# Shaping a minibinder for uracil-DNA glycosylase

The target is uracil-DNA glycosylase from Actinomycetota, a repair enzyme that removes uracil from DNA.

Target sequence: MLYEKLPYQWQQAIPDSKRLLSAIDLPKSRIPEDGLIFRAFELPIESIKVVILGQDPYPNPEHAMGLAFSVPGDVKKFPPTLKNIFKELFDDVGAIPNSGDLSELQNRGVFLLNRVLTTTPHLSQSHAKLGWESFTEAVVKFLAEREIIFILWGRSAQELAPLIDTEKLIMGVHPSPLSAYRGFFGSKPFSGTNALLNNLSVSAIDWKF

Starting minibinder, 73 residues: MSRRDRRRRRRERLFELVRAMARAYARGDSGNPEVRKLGAEFNIKTEEELEDVLREANIDDDEVEDIMEEAMR

Structure prediction before any mutation:
Amino acid sequence: MLYEKLPYQWQQAIPDSKRLLSAIDLPKSRIPEDGLIFRAFELPIESIKVVILGQDPYPNPEHAMGLAFSVPGDVKKFPPTLKNIFKELFDDVGAIPNSGDLSELQNRGVFLLNRVLTTTPHLSQSHAKLGWESFTEAVVKFLAEREIIFILWGRSAQELAPLIDTEKLIMGVHPSPLSAYRGFFGSKPFSGTNALLNNLSVSAIDWKF
Amino acid sequence: MSRRDRRRRRRERLFELVRAMARAYARGDSGNPEVRKLGAEFNIKTEEELEDVLREANIDDDEVEDIMEEAMR
């Protein structure tokens, strides 16, 4: 069932994807809606320049949309983590997004990948260790062989750092309200990503959306 | 004491910890004794452990944000 929802390009790119996804027994109570579970995977593989790794969907059903950190455009009160990302985005590169919907960043080559693609409403991290991590690790391994920059905020995301060449890594403190004041603010991950892309002779991300 | 009462008291103690941490951070007060005492009561040694304990207590990011912003004023 899950495998059939994965876009064809990813079914082909990840040989074990059918086996890895078939091992996941999804709870019936889950978000985002089934049609959005693989929303991040809809961007063409060859367009990917940057991966930003999230942990799992926001626990609020009105927020979870299948893209890490993103909320639907009609959400007016942003989750605190997203507010902190936008504050650093402004301080770093002067961008002022019109909404919390990050879909345009995906159009520009930013793959907004959660490590765990589902959760039970109002229960963050409730689907950890159901098998999503094996699948998303295979995705990261595949992408790590390419000229792609990975932004890994926080220790959980950084467990994947050994899979990635150091010249392709931006590692930093997580933007959550608990941690952001301990070094996320001022870390300049967006301009730092463009500097690393330049070293790879890959065109920069336009972070002003 | 009921299970509900124990959860409420634990949650209140965790808010005290987050407030103490926020105040210590705002003042540059590393090694603050109240933070050390409250952290020890919950056996918290890392930020990840704190995040797990807060999640288990249903303390959400909005509540943490309110505390942090107040301390930074």

The site consists mostly of loops. Target residues P80, P177, L178 and Y181 offer nonpolar surface, alongside polar S124 and Q125 and positively charged K83, R155 and R182. The binder meets it mainly with helices 3 and 4.

All structures and binding effects described here come from prediction, not laboratory measurement. Each round makes substitutions in the best design so far, called the reference.

## Round 1

Are E48D and E65Q together expected to enhance or reduce affinity? They are expected to enhance it, and both enter the reference.

On helix 3, E48 only grazes target R155, whereas the shorter D48 forms a salt bridge with it. On helix 4, Q65 stays against target P80 and P177 but trades a salt bridge with K83 for a hydrogen bond to N84. Either change could account for the gain.

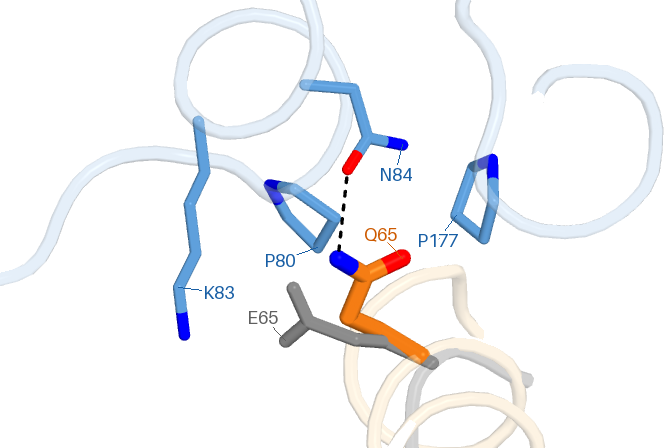
E65Q, with the old side chain in gray, the new one in orange, and target P80, K83, N84 and P177 in blue. The close-ups each come from a single predicted structure, whose polar contacts are dashed; some don't hold up in repeat predictions, and the text doesn't count them.

## Round 2

Does a variant with L50F, V64I and M68L bind less or more avidly than the reference? Less avidly, the prediction says, so it is dropped.

F50 on helix 3 still meets target L178. On helix 4, I64 keeps target P177 but loses L178, while L68 adds P177 to its Y181 contact. All three remain hydrophobic, which suggests that shape matters here too.

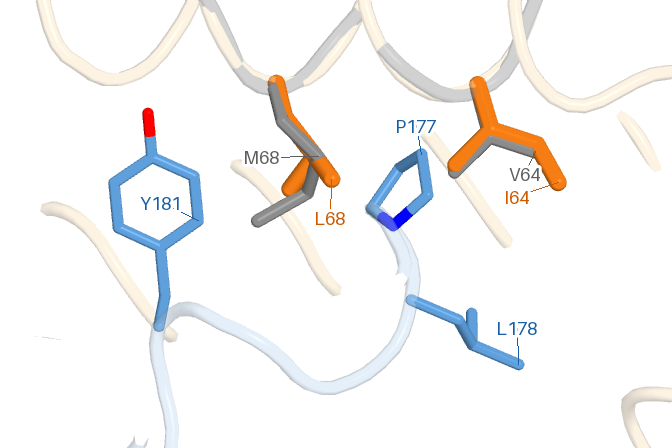
M68L and V64I beside target P177, L178 and Y181.

## Round 3

What do Y25D and D62L do to affinity? They lower predicted affinity sharply, and the reference stays.

In the reference, Y25 on helix 1 brushes target R182, and D62 on helix 4 rests on target P80. The variant cannot be placed reliably, so its contacts are unknown. Exchanging a large aromatic ring for a small charge may disturb packing, but neither substitution is tested alone.

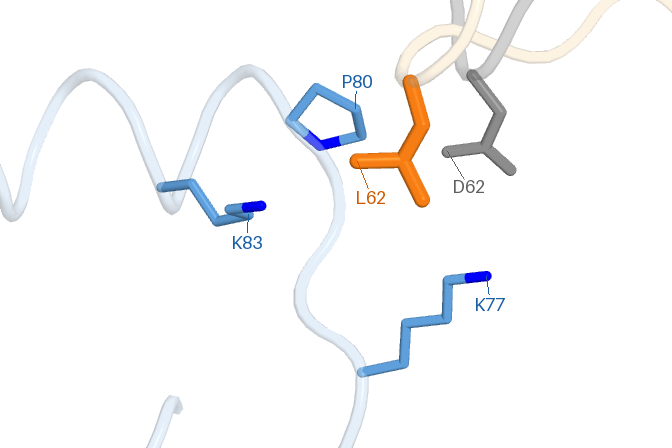
D62L near target K77, P80 and K83.

## Round 4

Should we expect E51M with V64Q to be affinity-enhancing or affinity-reducing? The pair is expected to be reducing, and is set aside.

On helix 3, E51 hydrogen-bonds to target S176, which methionine merely skims. Q64 still meets target P177 and L178, but brings a polar amide to nonpolar surface, plausibly at a cost. Target L178 also loses binder L50 and gains M68.

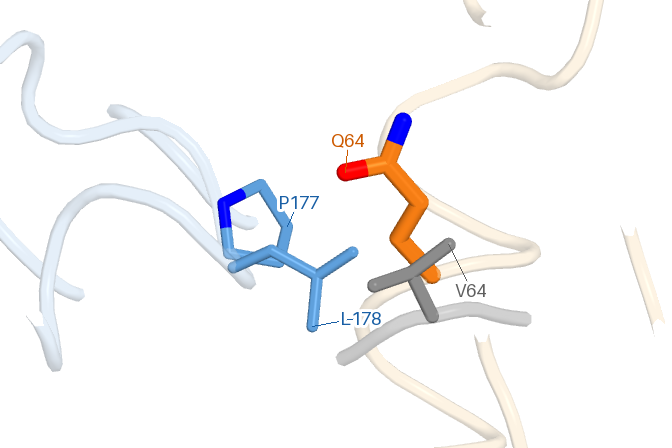
V64Q beside target P177 and L178.

## Round 5

Would R55Y, Q65F and M72E make the binder hold on less or more avidly? Far less avidly, by prediction, and none is kept.

No dependable arrangement emerges for the variant. In the reference, R55 on helix 3 lies along target S124 and Q125, Q65 hydrogen-bonds to target N84, and M72 on helix 4 covers target Y181. Phenylalanine cannot supply that bond, and glutamate probably suits an aromatic surface poorly.

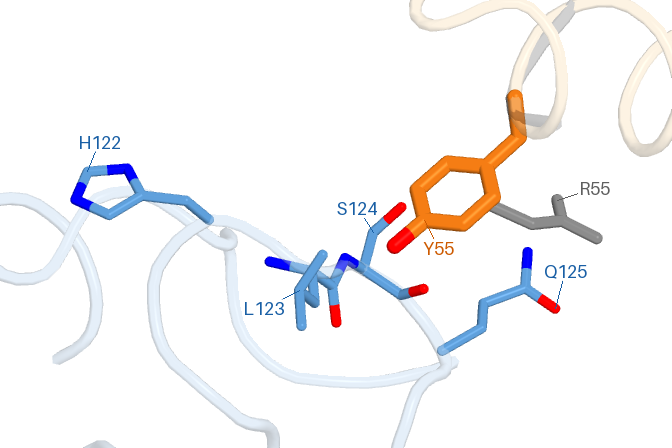
R55Y, with the variant laid onto the earlier design's pose, near target H122, L123, S124 and Q125.

## Round 6

Can you tell what E47K and E51R do to affinity? Computed affinity falls steeply, leaving the reference in place.

On helix 3, E47 touches target S179 and forms a salt bridge with R182, while E51 bonds to target S176. Reversing both charges may cause repulsion near R182, although the variant's placement is too uncertain to show it.

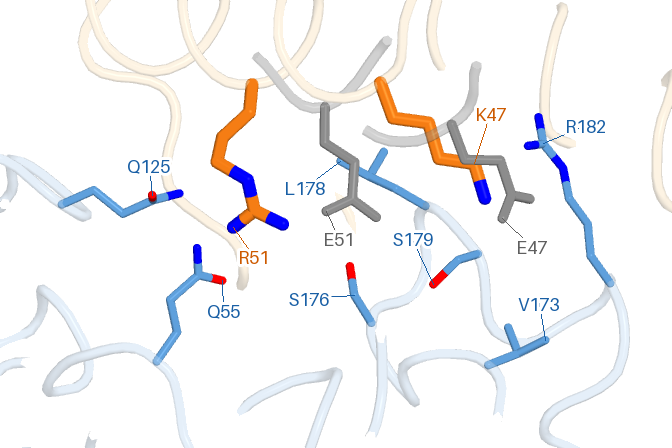
E47K and E51R among target residues including S176, L178, S179 and R182.

## Round 7

Is the pairing of R55Y and Q65S likely to enhance affinity or reduce it? It is expected to reduce it, and is not retained.

Y55 meets target L123 in place of S124 and Q125. S65 remains against target P80 and P177 but lacks glutamine's hydrogen bond to N84. This round cannot separate the two effects.

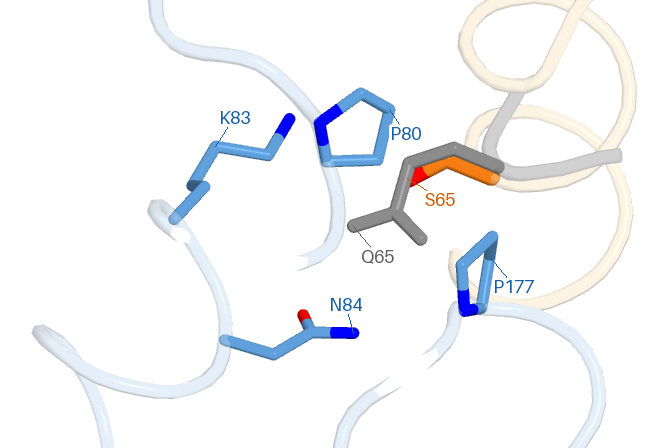
Q65S with target P80, K83, N84 and P177.

## Round 8

With M21L and D62F, is the target bound less or more avidly? More avidly, as modelled, and this variant becomes the reference.

Where D62 reaches only target P80, F62 spreads across K77, F78, P79 and P80. A broad ring plausibly suits this proline-rich stretch. On helix 1, L21 draws back from target L178, while binder M68 gains contact with that residue and binder Y25 hydrogen-bonds to its backbone. The ring is a tempting explanation, but the result belongs to the pair.

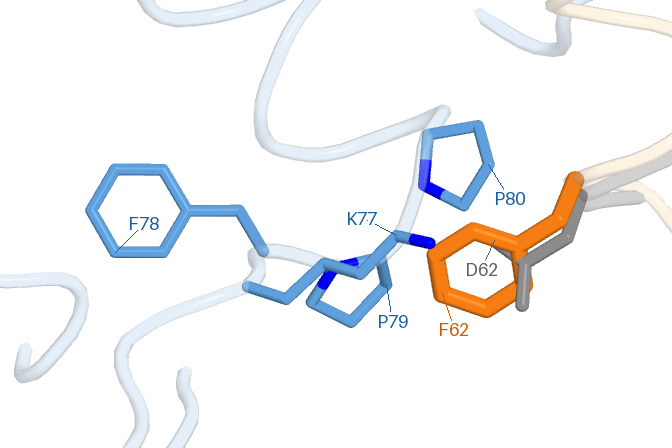
D62F beside target K77, F78, P79 and P80.

## Round 9

What happens to affinity with L54D and R55T? It is predicted to drop greatly, so both are discarded.

On helix 3, L54 sits against target L178, whereas D54 finds no lasting partner, and T55 scarcely reaches target S124. The binder shifts, losing the salt bridge from E47 to target R182 and the contact from D61 to target P177. Removing hydrophobic cover from L178 may be what unsettles it.

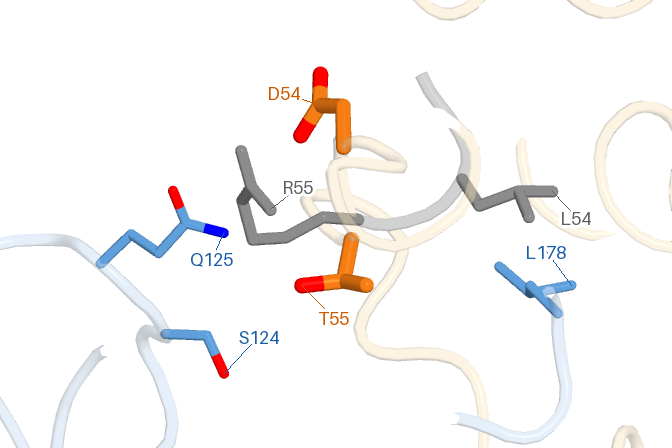
R55T and L54D near target S124, Q125 and L178.

## Round 10

Do you expect E47I, L50E and R55M to enhance or reduce affinity? The prediction is a large reduction, and the reference holds.

I47 still touches target R182, but the salt bridge passes to E50, which abandons leucine's contact with target L178. M55 preserves the contacts with target S124 and Q125. Binder Y25 loses its backbone bond, though L21, D48 and E51 gain contacts. Those gains apparently cannot offset the losses around L178.

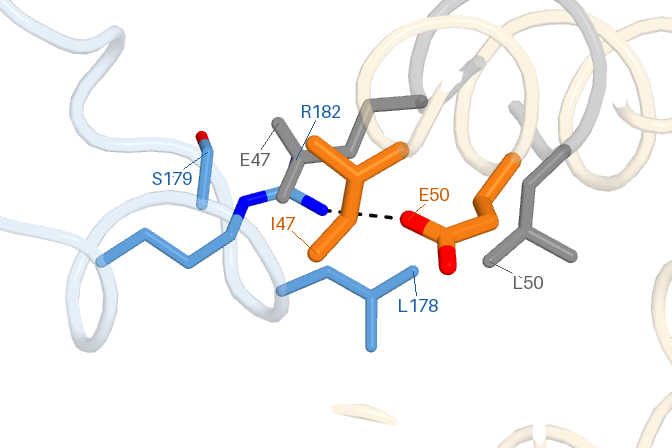
E47I and L50E with target L178, S179 and R182.

## Round 11

Does the I44V, E47L variant bind less or more avidly than the reference? It is predicted to bind more avidly, and both substitutions carry forward.

Binder position 44, in a loop, has no stable target contact before or after. L47 gives up the salt bridge but lies against target R182 and adds S179. Arginine's nonpolar stem may welcome leucine, though an indirect contribution from V44 remains possible.

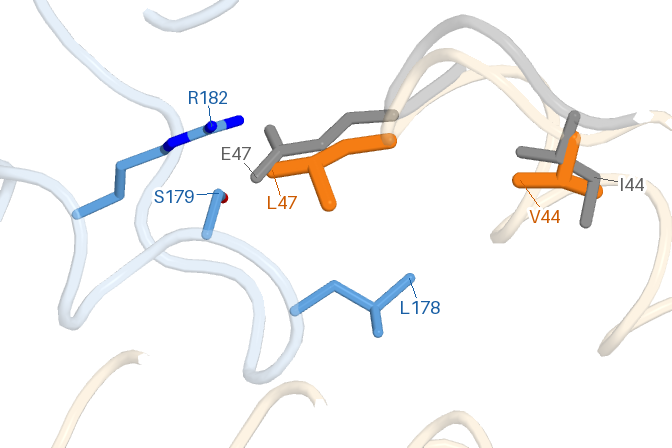
E47L and I44V, shown with target L178, S179 and R182.

## Round 12

What do E51M and V64Q do to affinity in this newer reference? They lower it greatly in the prediction, and are left out.

Both positions keep their target partners, L178 for M51, and P177 and L178 for Q64. Elsewhere, target L178 loses its contact with binder L54 and its backbone bond with Y25. That disturbance may outweigh the contacts D48 and F62 gain with target R155 and H63, respectively.

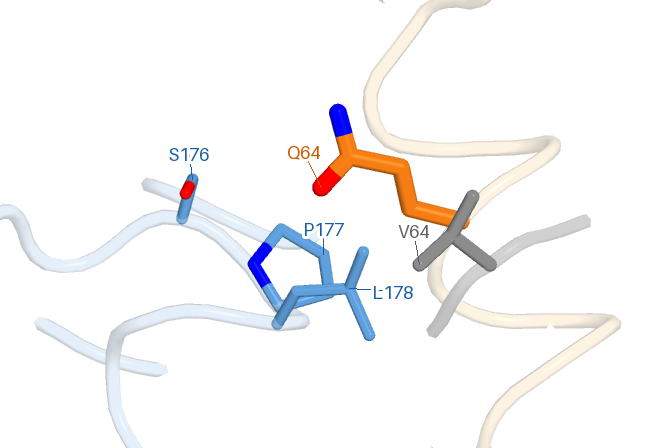
V64Q near target S176, P177 and L178.

## Round 13

Are E49D, D61E and Q65S expected to be affinity-enhancing or affinity-reducing? Enhancing, by prediction, and all three join the reference.

On helix 4, the longer E61 keeps target P80, leaves P177, and hydrogen-bonds to the backbone and side chain of T81. S65 loses the bond to target N84, and position 49 on helix 3 stays out of steady contact. Binder Y25 gains a bond to target R182, F62 reaches H63 and M68 reaches P177, while E51 loosens from L178. Glutamate's extra reach may help, and S65 evidently can belong to an improved design.

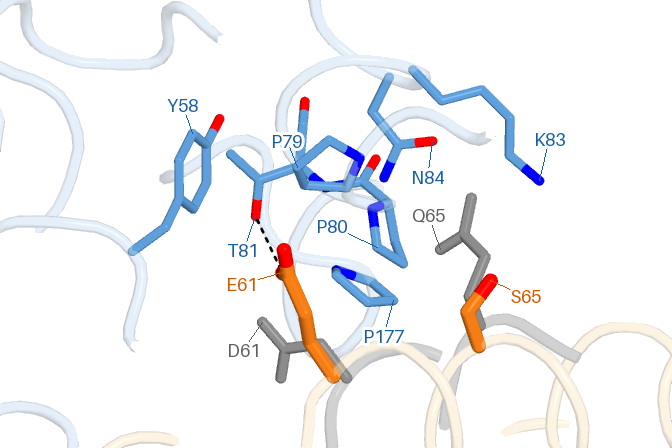
D61E and Q65S among target residues including P80, T81, N84 and P177.

## Round 14

Would a binder carrying R13Q, R36L and E51M bind less or more avidly? Less avidly, as computed, so nothing changes.

Positions 13 and 36, on helices 1 and 2, make no persistent target contact in either form. M51 settles against target L178, which E51 only brushes, and binder D48 and E61 gain contacts too. These contacts do not explain the decline.

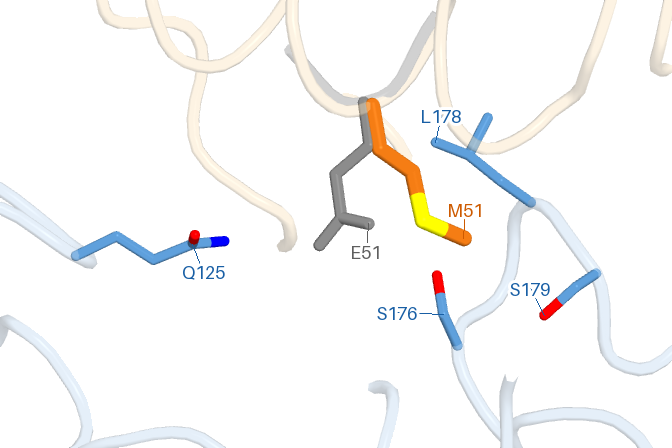
E51M with target Q125, S176, L178 and S179.

## Round 15

How do E61K and E69D affect affinity? They lower modelled affinity drastically and are rejected.

The variant has no trustworthy placement. Lysine cannot accept hydrogen bonds from target T81 as glutamate can, and shortening E69 on helix 4 may strain its salt bridge with target K83. Either loss could contribute.

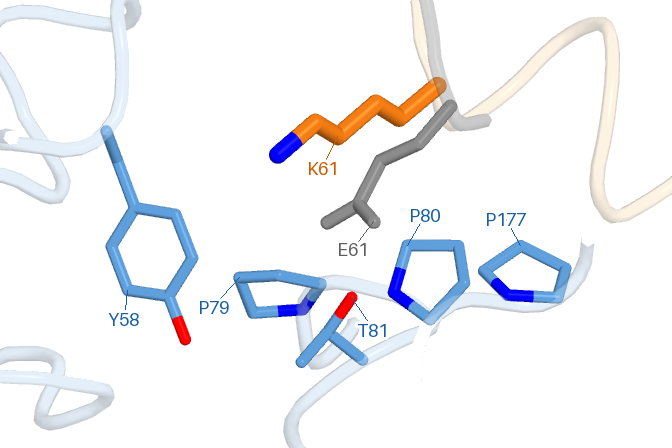
E61K, with the variant laid onto the earlier design's pose, near target Y58, P79, P80, T81 and P177.

## Round 16

Against the present reference, should E51M and V64Q enhance or reduce affinity? They are expected to reduce it, and neither is adopted.

M51 only skims target S176 and L178. Q64 keeps target L178 but loses P177, which binder E61 picks up. The pair has now fared worse in three backgrounds, perhaps because compact, nonpolar valine fits best, although M51 may share the blame.

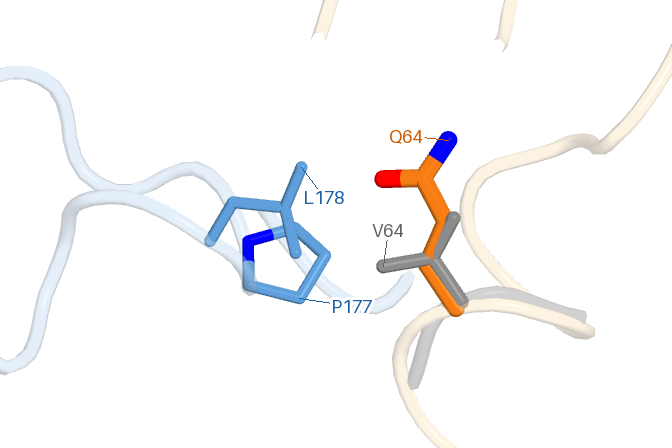
V64Q alongside target P177 and L178.

## Round 17

Do N32S and R36L make binding less or more avid? It is predicted to be about equally avid, so the reference stays.

Neither loop position 32 nor position 36 on helix 2 steadily touches the target, before or after. This hints that R36L contributes little to the decline in round 14.

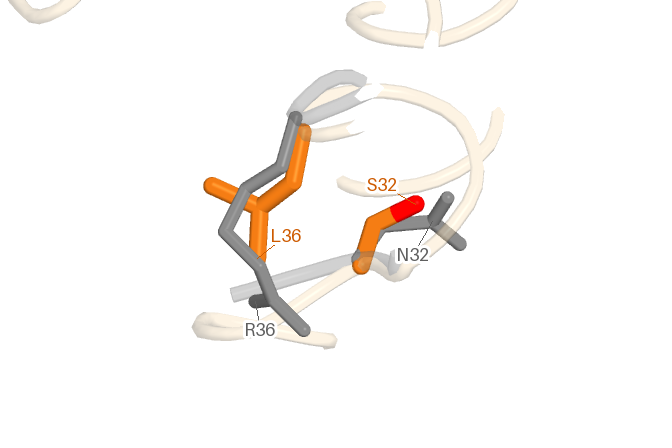
N32S and R36L, with no target residue close enough to be drawn.

## Round 18

What do L21W and E51A do to affinity? They lower predicted affinity and are not kept.

W21 presses against target R182, which leucine only grazes, and A51 hardly reaches target L178. Binder Y25 exchanges its bonds to target R182 and the L178 backbone for one to the Y181 backbone. Binder M68 loses target P177, while D48 and E61 gain contacts. The bulky tryptophan may displace Y25, but losing E51 could also matter.

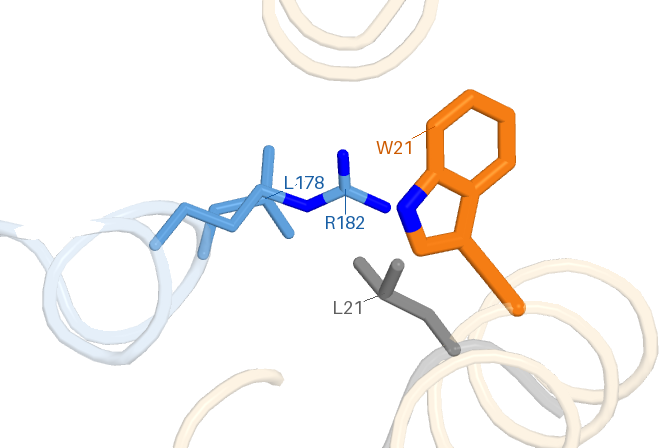
L21W beside target L178 and R182.

## What the target asks of a binder

The best design is the reference set in round 13, predicted to bind far better than the start. It carries M21L, I44V, E47L, E48D, E49D, D61E, D62F and E65S.

Final sequence: MSRRDRRRRRRERLFELVRALARAYARGDSGNPEVRKLGAEFNVKTLDDLEDVLREANIDEFEVSDIMEEAMR

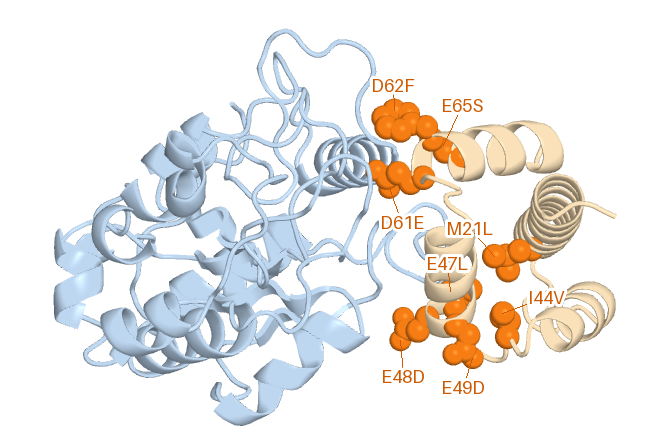
The final complex, with the target in pale blue, the binder in pale orange, and side chains that differ from the start as orange spheres.

Because substitutions always come in groups, the preferences of individual positions are inferences. The predictions favor a hydrophobic center, with binder L50, L54 and V64 around target L178, V64 and M68 against P177, and M68 and M72 over Y181.

On one flank, they favor an aromatic ring at binder position 62 along target K77 to P80, and glutamates at 61 and 69 reaching target T81 and K83. A small serine suffices at 65. On the other, they favor binder Y25 bonding to target R182 and the L178 backbone, with leucine at 47 against S179 and R182.

They also favor keeping binder E51 and R55, since every variant replacing either fares worse. The changes to avoid, on this evidence, are acids at binder positions 25, 50, 54 and 72, positive charges at 47, 51 and 61, and larger or more polar replacements for V64.